# A minibinder against a RidA family protein from Amphiplicatus sp.

The binder covered a patch of helices and neighbouring loops on its target, a RidA family protein from Amphiplicatus sp. Prolines, alanines and leucines gave this surface its nonpolar character, with mostly acidic charged residues scattered among them.

Target sequence: MSSGKGHYSPATRFGDLIFVSGQLPLSEEGGHDPAAPFERQVERVFRRLFAVLEANGSNKDSLLKVNVYLDTIALWEEFNPQYAGIMGEARPARTVVAAPGLHFGYLLEVDAIAHVAKAGA

The 82-residue minibinder met this patch with two strands, a loop and its second helix.

Starting sequence: GVSLSEFDDFDLSEEDKEFLFALAKRPDFKFERLYKGGKAAARFTLLDANDPESVELYKRARKIGRENYERVEAEEEAEAAQ

Computed backbone of the complex, before any changes:
């Protein structure tokens, strides 16, 4: 009987491409906090995304595609300026859609595709 | 049905409770209770984002929710410091 991981990985890799599973805005302590204000959830979900990228030899500037799932499209206008601040000069392809009923009652979820970052030398 | 007293746990002004109670009865909103560390929080989902009045009500509800969350967080920090 093989030792099991769950039915998915935090990320998978094909060549230099990294496919990141959906991230929920867990608290800094790793617990669930879906009651947190939306702006806090946006901060948290991208912090978690960036941590997964770094664990896989990537970073924010190596993002190729970001998919954003919002509880309601009414959050889009508030999401955009915060996203721009978080991403800075990074401009990956992006999709933002409404997806009500996110797990645990969260207001957003994010997944992404990135490439392995170039060596600093 | 939703009752006004369901909002007593949120530590809100009477005006804010009445507003959220009225909002919870509208068909274009879904109301749920969520919890942070055992403290209740109101969550509203706007089901129809095409009505500007509903969008403004949603923004007001979220402002109330943010302020309440921050108050609960400050109380938790103060209690932890004792």

Every structure and outcome described here was predicted computationally, and binding was never measured. Each round made one substitution in the reference, meaning the best design up to that point.

## The second helix

In round 1, Y58->F on the binder's second helix ranked worse and was dropped. Phenylalanine lay against target T72, A74 and L75, just as tyrosine had. Elsewhere, binder R43 lost its salt bridge to target D71 and its packing against G105, and hydrogen-bonded to the backbone of target P34. The tyrosine hydroxyl may therefore have helped organize its surroundings.

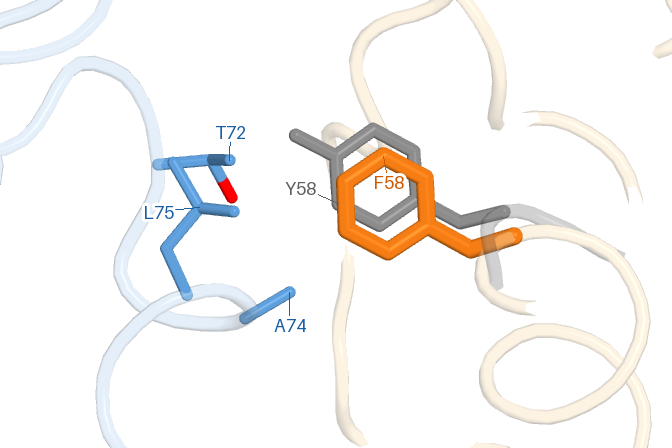
Y58->F beside target T72, A74 and L75, with the old side chain in gray, the new one in orange and target residues in blue. In every panel, a dashed line is a polar contact in that particular model; the text goes by what most predictions agree on, which may be fewer bonds.

Round 2 tried Y69->I, further along the helix, and the design ranked far worse. The tyrosine had hydrogen-bonded to target D33 while lying across D33, A35, A36 and P37. With isoleucine, the binder could not be placed reliably. A short, branched side chain with no polar group probably could not span that loop.

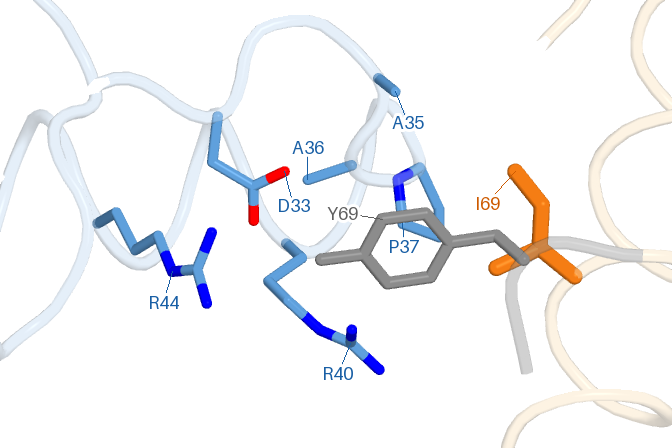
Y69->I with target D33, A35, A36, P37, R40 and R44.

R66->K, on the same helix, ranked better in round 3 and became part of the reference. Like arginine, lysine rested against target P37 and E39 and formed a salt bridge with E39. The charge pairing survived, but the contacts did not reveal why lysine was preferred.

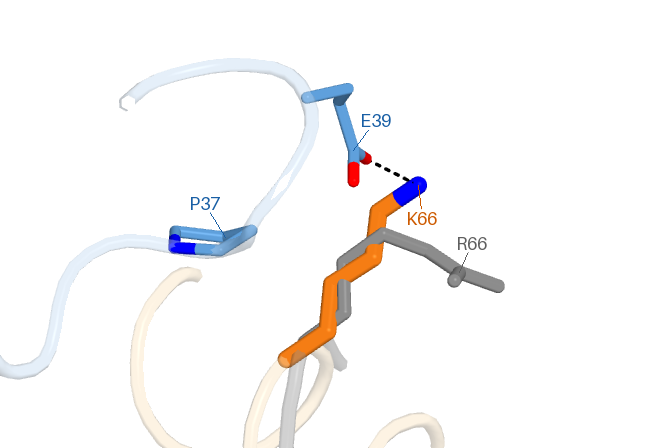
R66->K beside target P37 and E39.

## The first strand

Round 4 introduced K30->E in the binder's first strand, which also ranked better and was carried forward. Neither residue made lasting contact with the target. The charge reversal may have acted within the binder's own fold, though the interface offered no explanation.

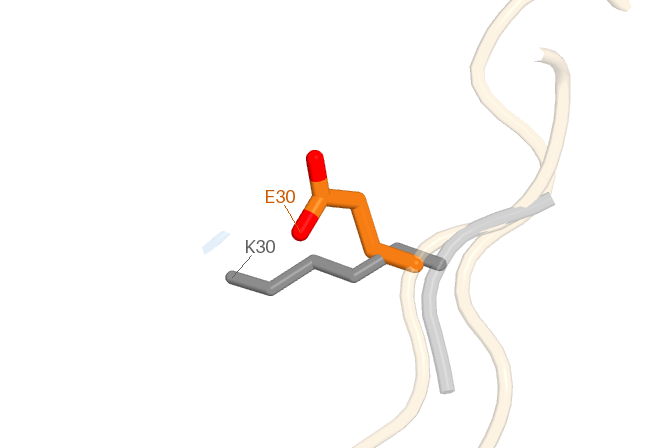
K30->E, with no target residue near enough to show.

With L34->Y in round 5, the design was expected to be a far weaker binder, so leucine stayed. It had nestled against target P34 and A35, whereas tyrosine kept only P34, and binder K36 came to rest on target H32. The long aromatic side chain probably fitted this small nonpolar spot poorly.

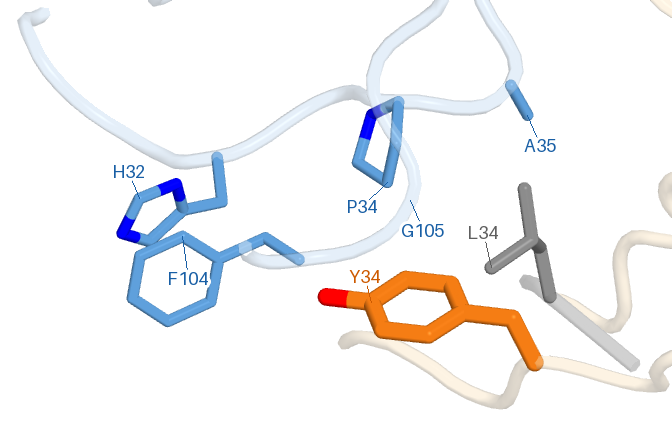
L34->Y with target H32, P34, A35, F104 and G105.

## The second strand and second helix

In round 6, R43->Q on the second strand ranked about the same, leaving the reference unchanged. Glutamine gave up the salt bridge to target D71 and the packing against G105, but kept the hydrogen bond to the G105 backbone and the contact with L107. This suggested that the salt bridge was dispensable if the side chain could still reach the target backbone.

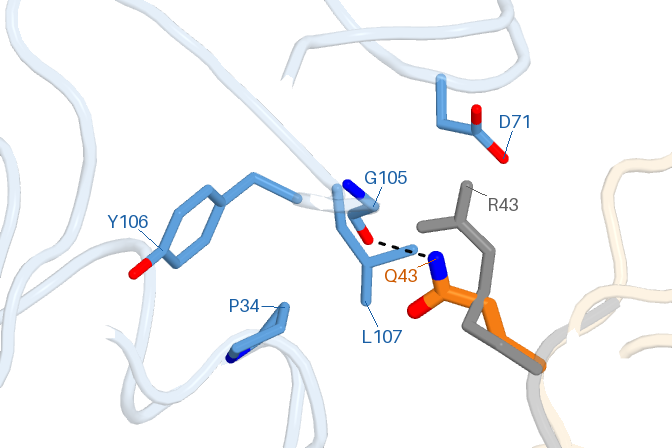
R43->Q among target P34, D71, G105, Y106 and L107.

Back on the helix, R62->K ranked far worse in round 7. Lysine preserved both the packing against target L75 and the salt bridge with E78, and the only contact lost was between binder L34 and target A35. Arginine's longer reach and broader charged group may have mattered, but the contacts hardly accounted for so large a drop.

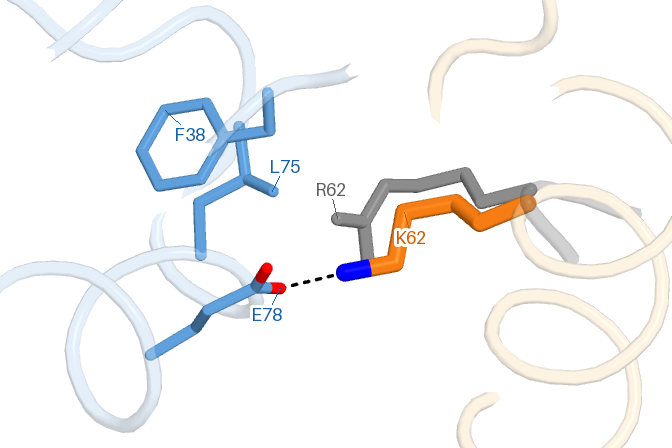
R62->K beside target F38, L75 and E78.

Round 8 made the strand substitution R43->F, and the prediction was for a far weaker binder. Phenylalanine, whose ring cannot donate arginine's hydrogen bonds, found no stable partner in place of target D71, G105 and L107. Binder L34 also came away from target P34 and A35. A new backbone hydrogen bond between binder A41 and target A35, and a salt bridge between binder K59 and target E77, evidently did not compensate.

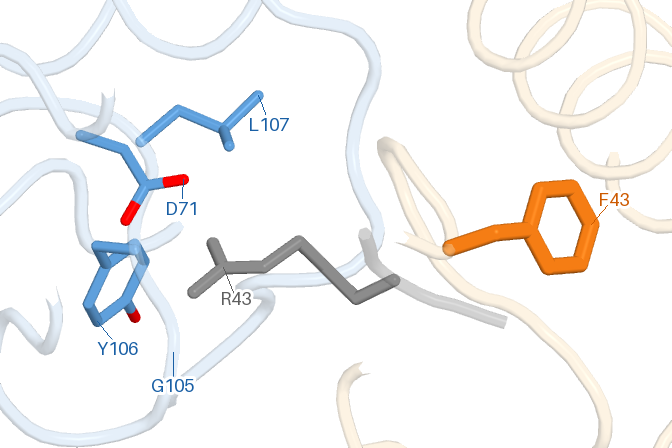
R43->F with target D71, G105, Y106 and L107.

L46->F, further along that strand, ranked far worse in round 9. Leucine had leaned on target T72 and hydrogen-bonded to it through the backbone, while phenylalanine only grazed T72 and A74. Binder T45 lost its hydrogen bond and packing with target D71, and binder A49 parted from target A74. The ring seems to have pushed this whole segment out of position.

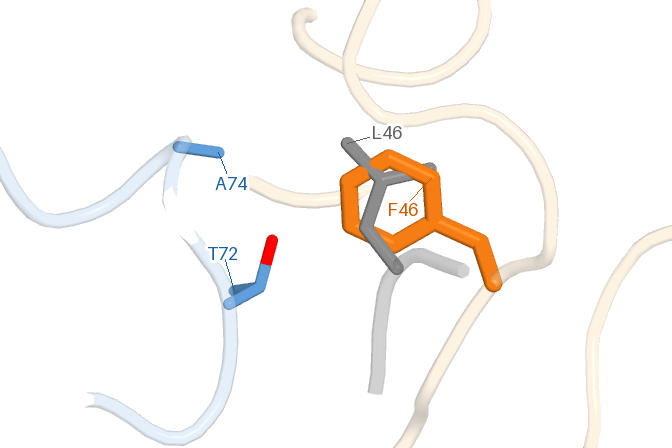
L46->F beside target T72 and A74.

## The N-terminal loop

Round 10 placed L4->P in the loop near the binder's N terminus; it ranked better and gave the new reference. Neither leucine nor proline touched the target consistently, and the only change at the interface was that binder R43 no longer lay against target L107. Proline may have stiffened the loop, but the contacts left the gain unexplained.

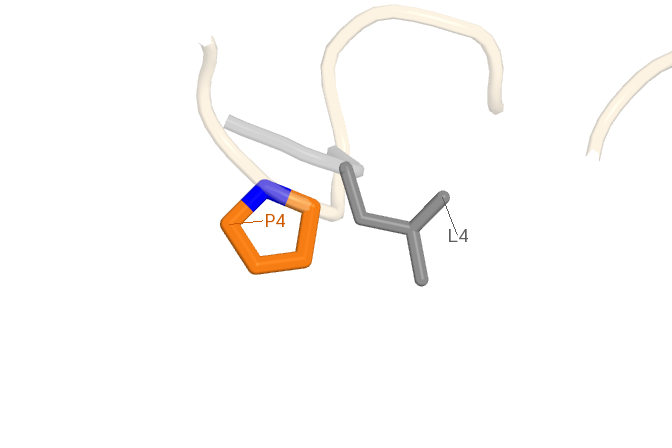
L4->P, with no target residue within drawing distance.

## The tyrosines of the second helix

Y69->Q ranked far worse in round 11. In place of tyrosine's hydrogen bond to target D33 and its spread over A35, A36 and P37, there was no dependable model of the complex. Glutamine can form hydrogen bonds and isoleucine is nonpolar, yet neither sufficed, suggesting that this site favored a broad ring, perhaps together with its hydroxyl.

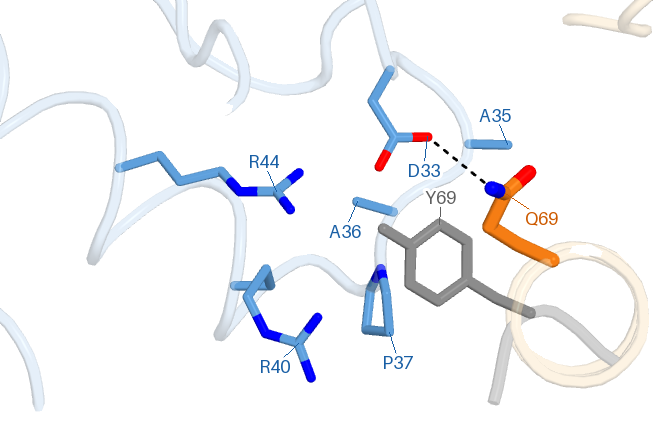
Y69->Q with target D33, A35, A36, P37, R40 and R44.

After Y58->R in round 12, the design was expected to bind far more weakly. Tyrosine had covered target T72, A74 and L75, but with arginine the binder's placement became uncertain. A flexible, charged side chain was presumably a poor match for this largely nonpolar surface, where phenylalanine had kept the ring and cost less.

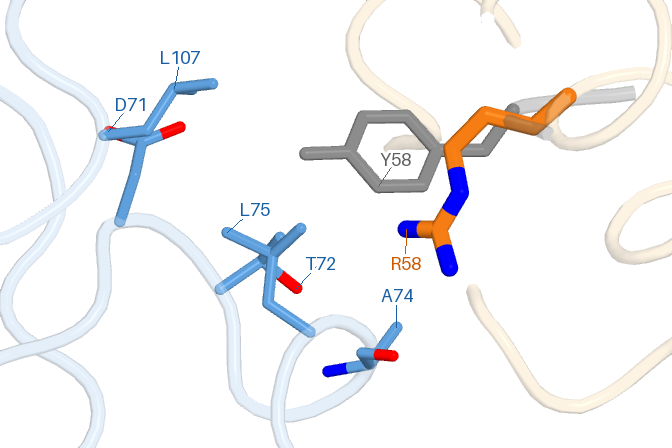
Y58->R among target D71, T72, A74, L75 and L107.

## The second strand and the loop beyond it

Round 13 brought A49->W to the loop after the second strand, and it ranked far worse. Alanine had sat against target A74, whereas tryptophan lay on target I73 and A98. The indole was probably too large for the close approach that a methyl group allowed.

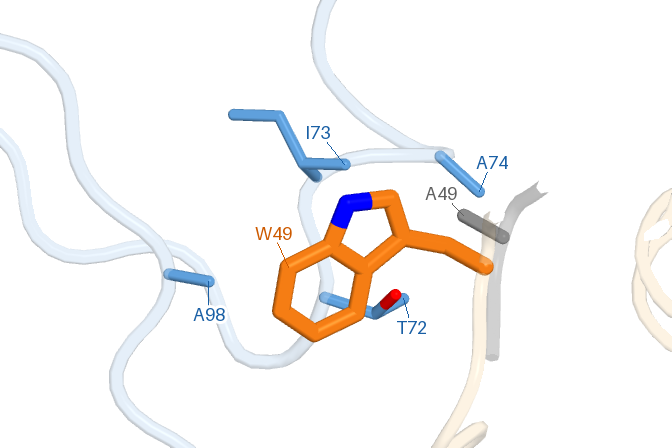
A49->W with target T72, I73, A74 and A98.

R43->F recurred in round 14, now with proline at binder position 4, and again ranked far worse. In this reference, arginine paired with target D71 and hydrogen-bonded to the backbones of G105 and Y106. Phenylalanine made no persistent contact. Binder L34 traded target A35 for G105, and binder A41 engaged A35 through packing and a backbone hydrogen bond, suggesting that the strands had shifted.

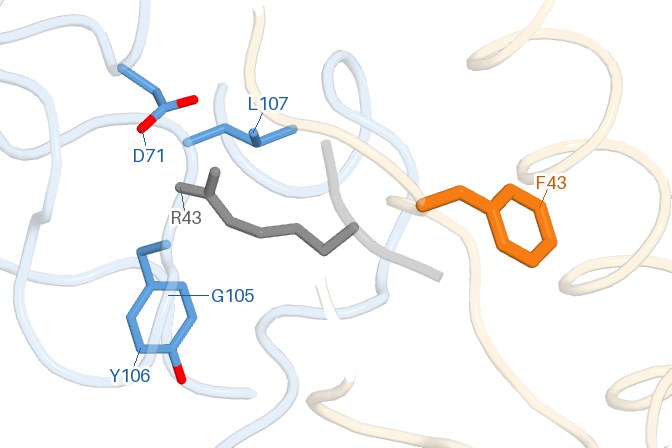
R43->F beside target D71, G105, Y106 and L107.

In round 15, R43->T likewise ranked far worse. Threonine merely brushed target G105 and L107, with neither the salt bridge nor the hydrogen bonds to the backbone. Since glutamine had been tolerated, threonine was probably polar enough but too short.

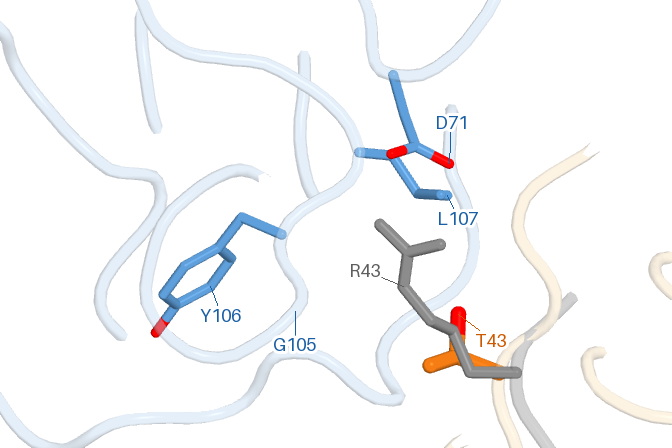
R43->T with target D71, G105, Y106 and L107.

The loop substitution A49->L, in round 16, gave a design predicted to be a far weaker binder. Leucine settled on target I73 instead of A74, while binder R43 regained contact with target L107. As with tryptophan, the added bulk appeared not to fit where alanine had sat.

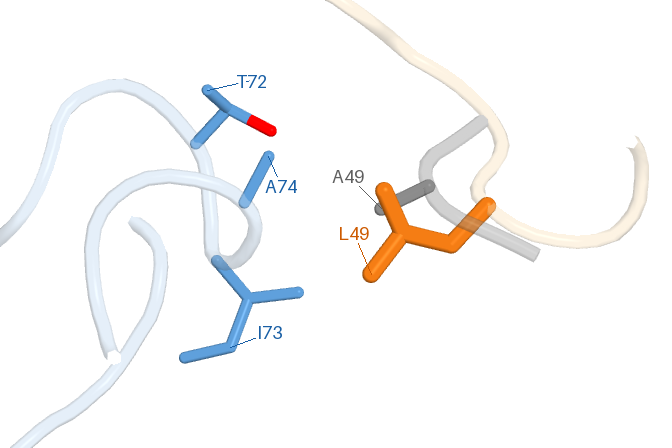
A49->L beside target T72, I73 and A74.

## The interface as a whole

The best design was the reference from round 10, carrying L4->P, K30->E and R66->K. It ranked far better than the start, and its interface was predicted with confidence.

Final sequence: GVSPSEFDDFDLSEEDKEFLFALAKRPDFEFERLYKGGKAAARFTLLDANDPESVELYKRARKIGKENYERVEAEEEAEAAQ

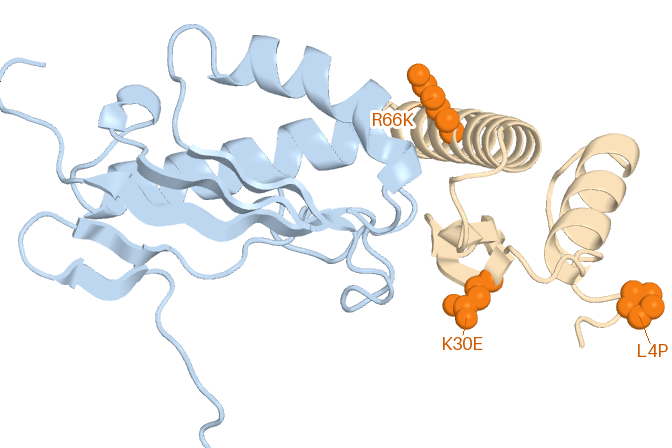
The final complex, with the target in pale blue, the binder in pale orange and the side chains from L4->P, K30->E and R66->K as orange spheres.

Along the binder's second helix, the predictions favored tyrosine at 58 over target T72, A74 and L75, and tyrosine at 69 across the target loop from D33 to P37. Basic residues faced the target's glutamates, with arginine preferred at binder position 62 for E78 and lysine at 66 for E39. Binder E73 paired with target R40, while binder E70 sat near the like charge of target E39; neither was varied.

On the binder's strands, the predictions favored leucine at 34 against target P34 and A35, and leucine at 46, whose neighbour T45 hydrogen-bonded to target D71. Position 43 called for a long hydrogen-bond donor, arginine or glutamine, able to reach the backbone of target G105. In the following loop, a small alanine at 49 suited target A74. Away from the interface, binder P4 and E30 helped for reasons that remained unclear.

The changes to avoid in the binder, by these predictions, were added bulk at 34, 46 or 49, a short or aromatic side chain at 43, lysine at 62, and the loss of either interface tyrosine.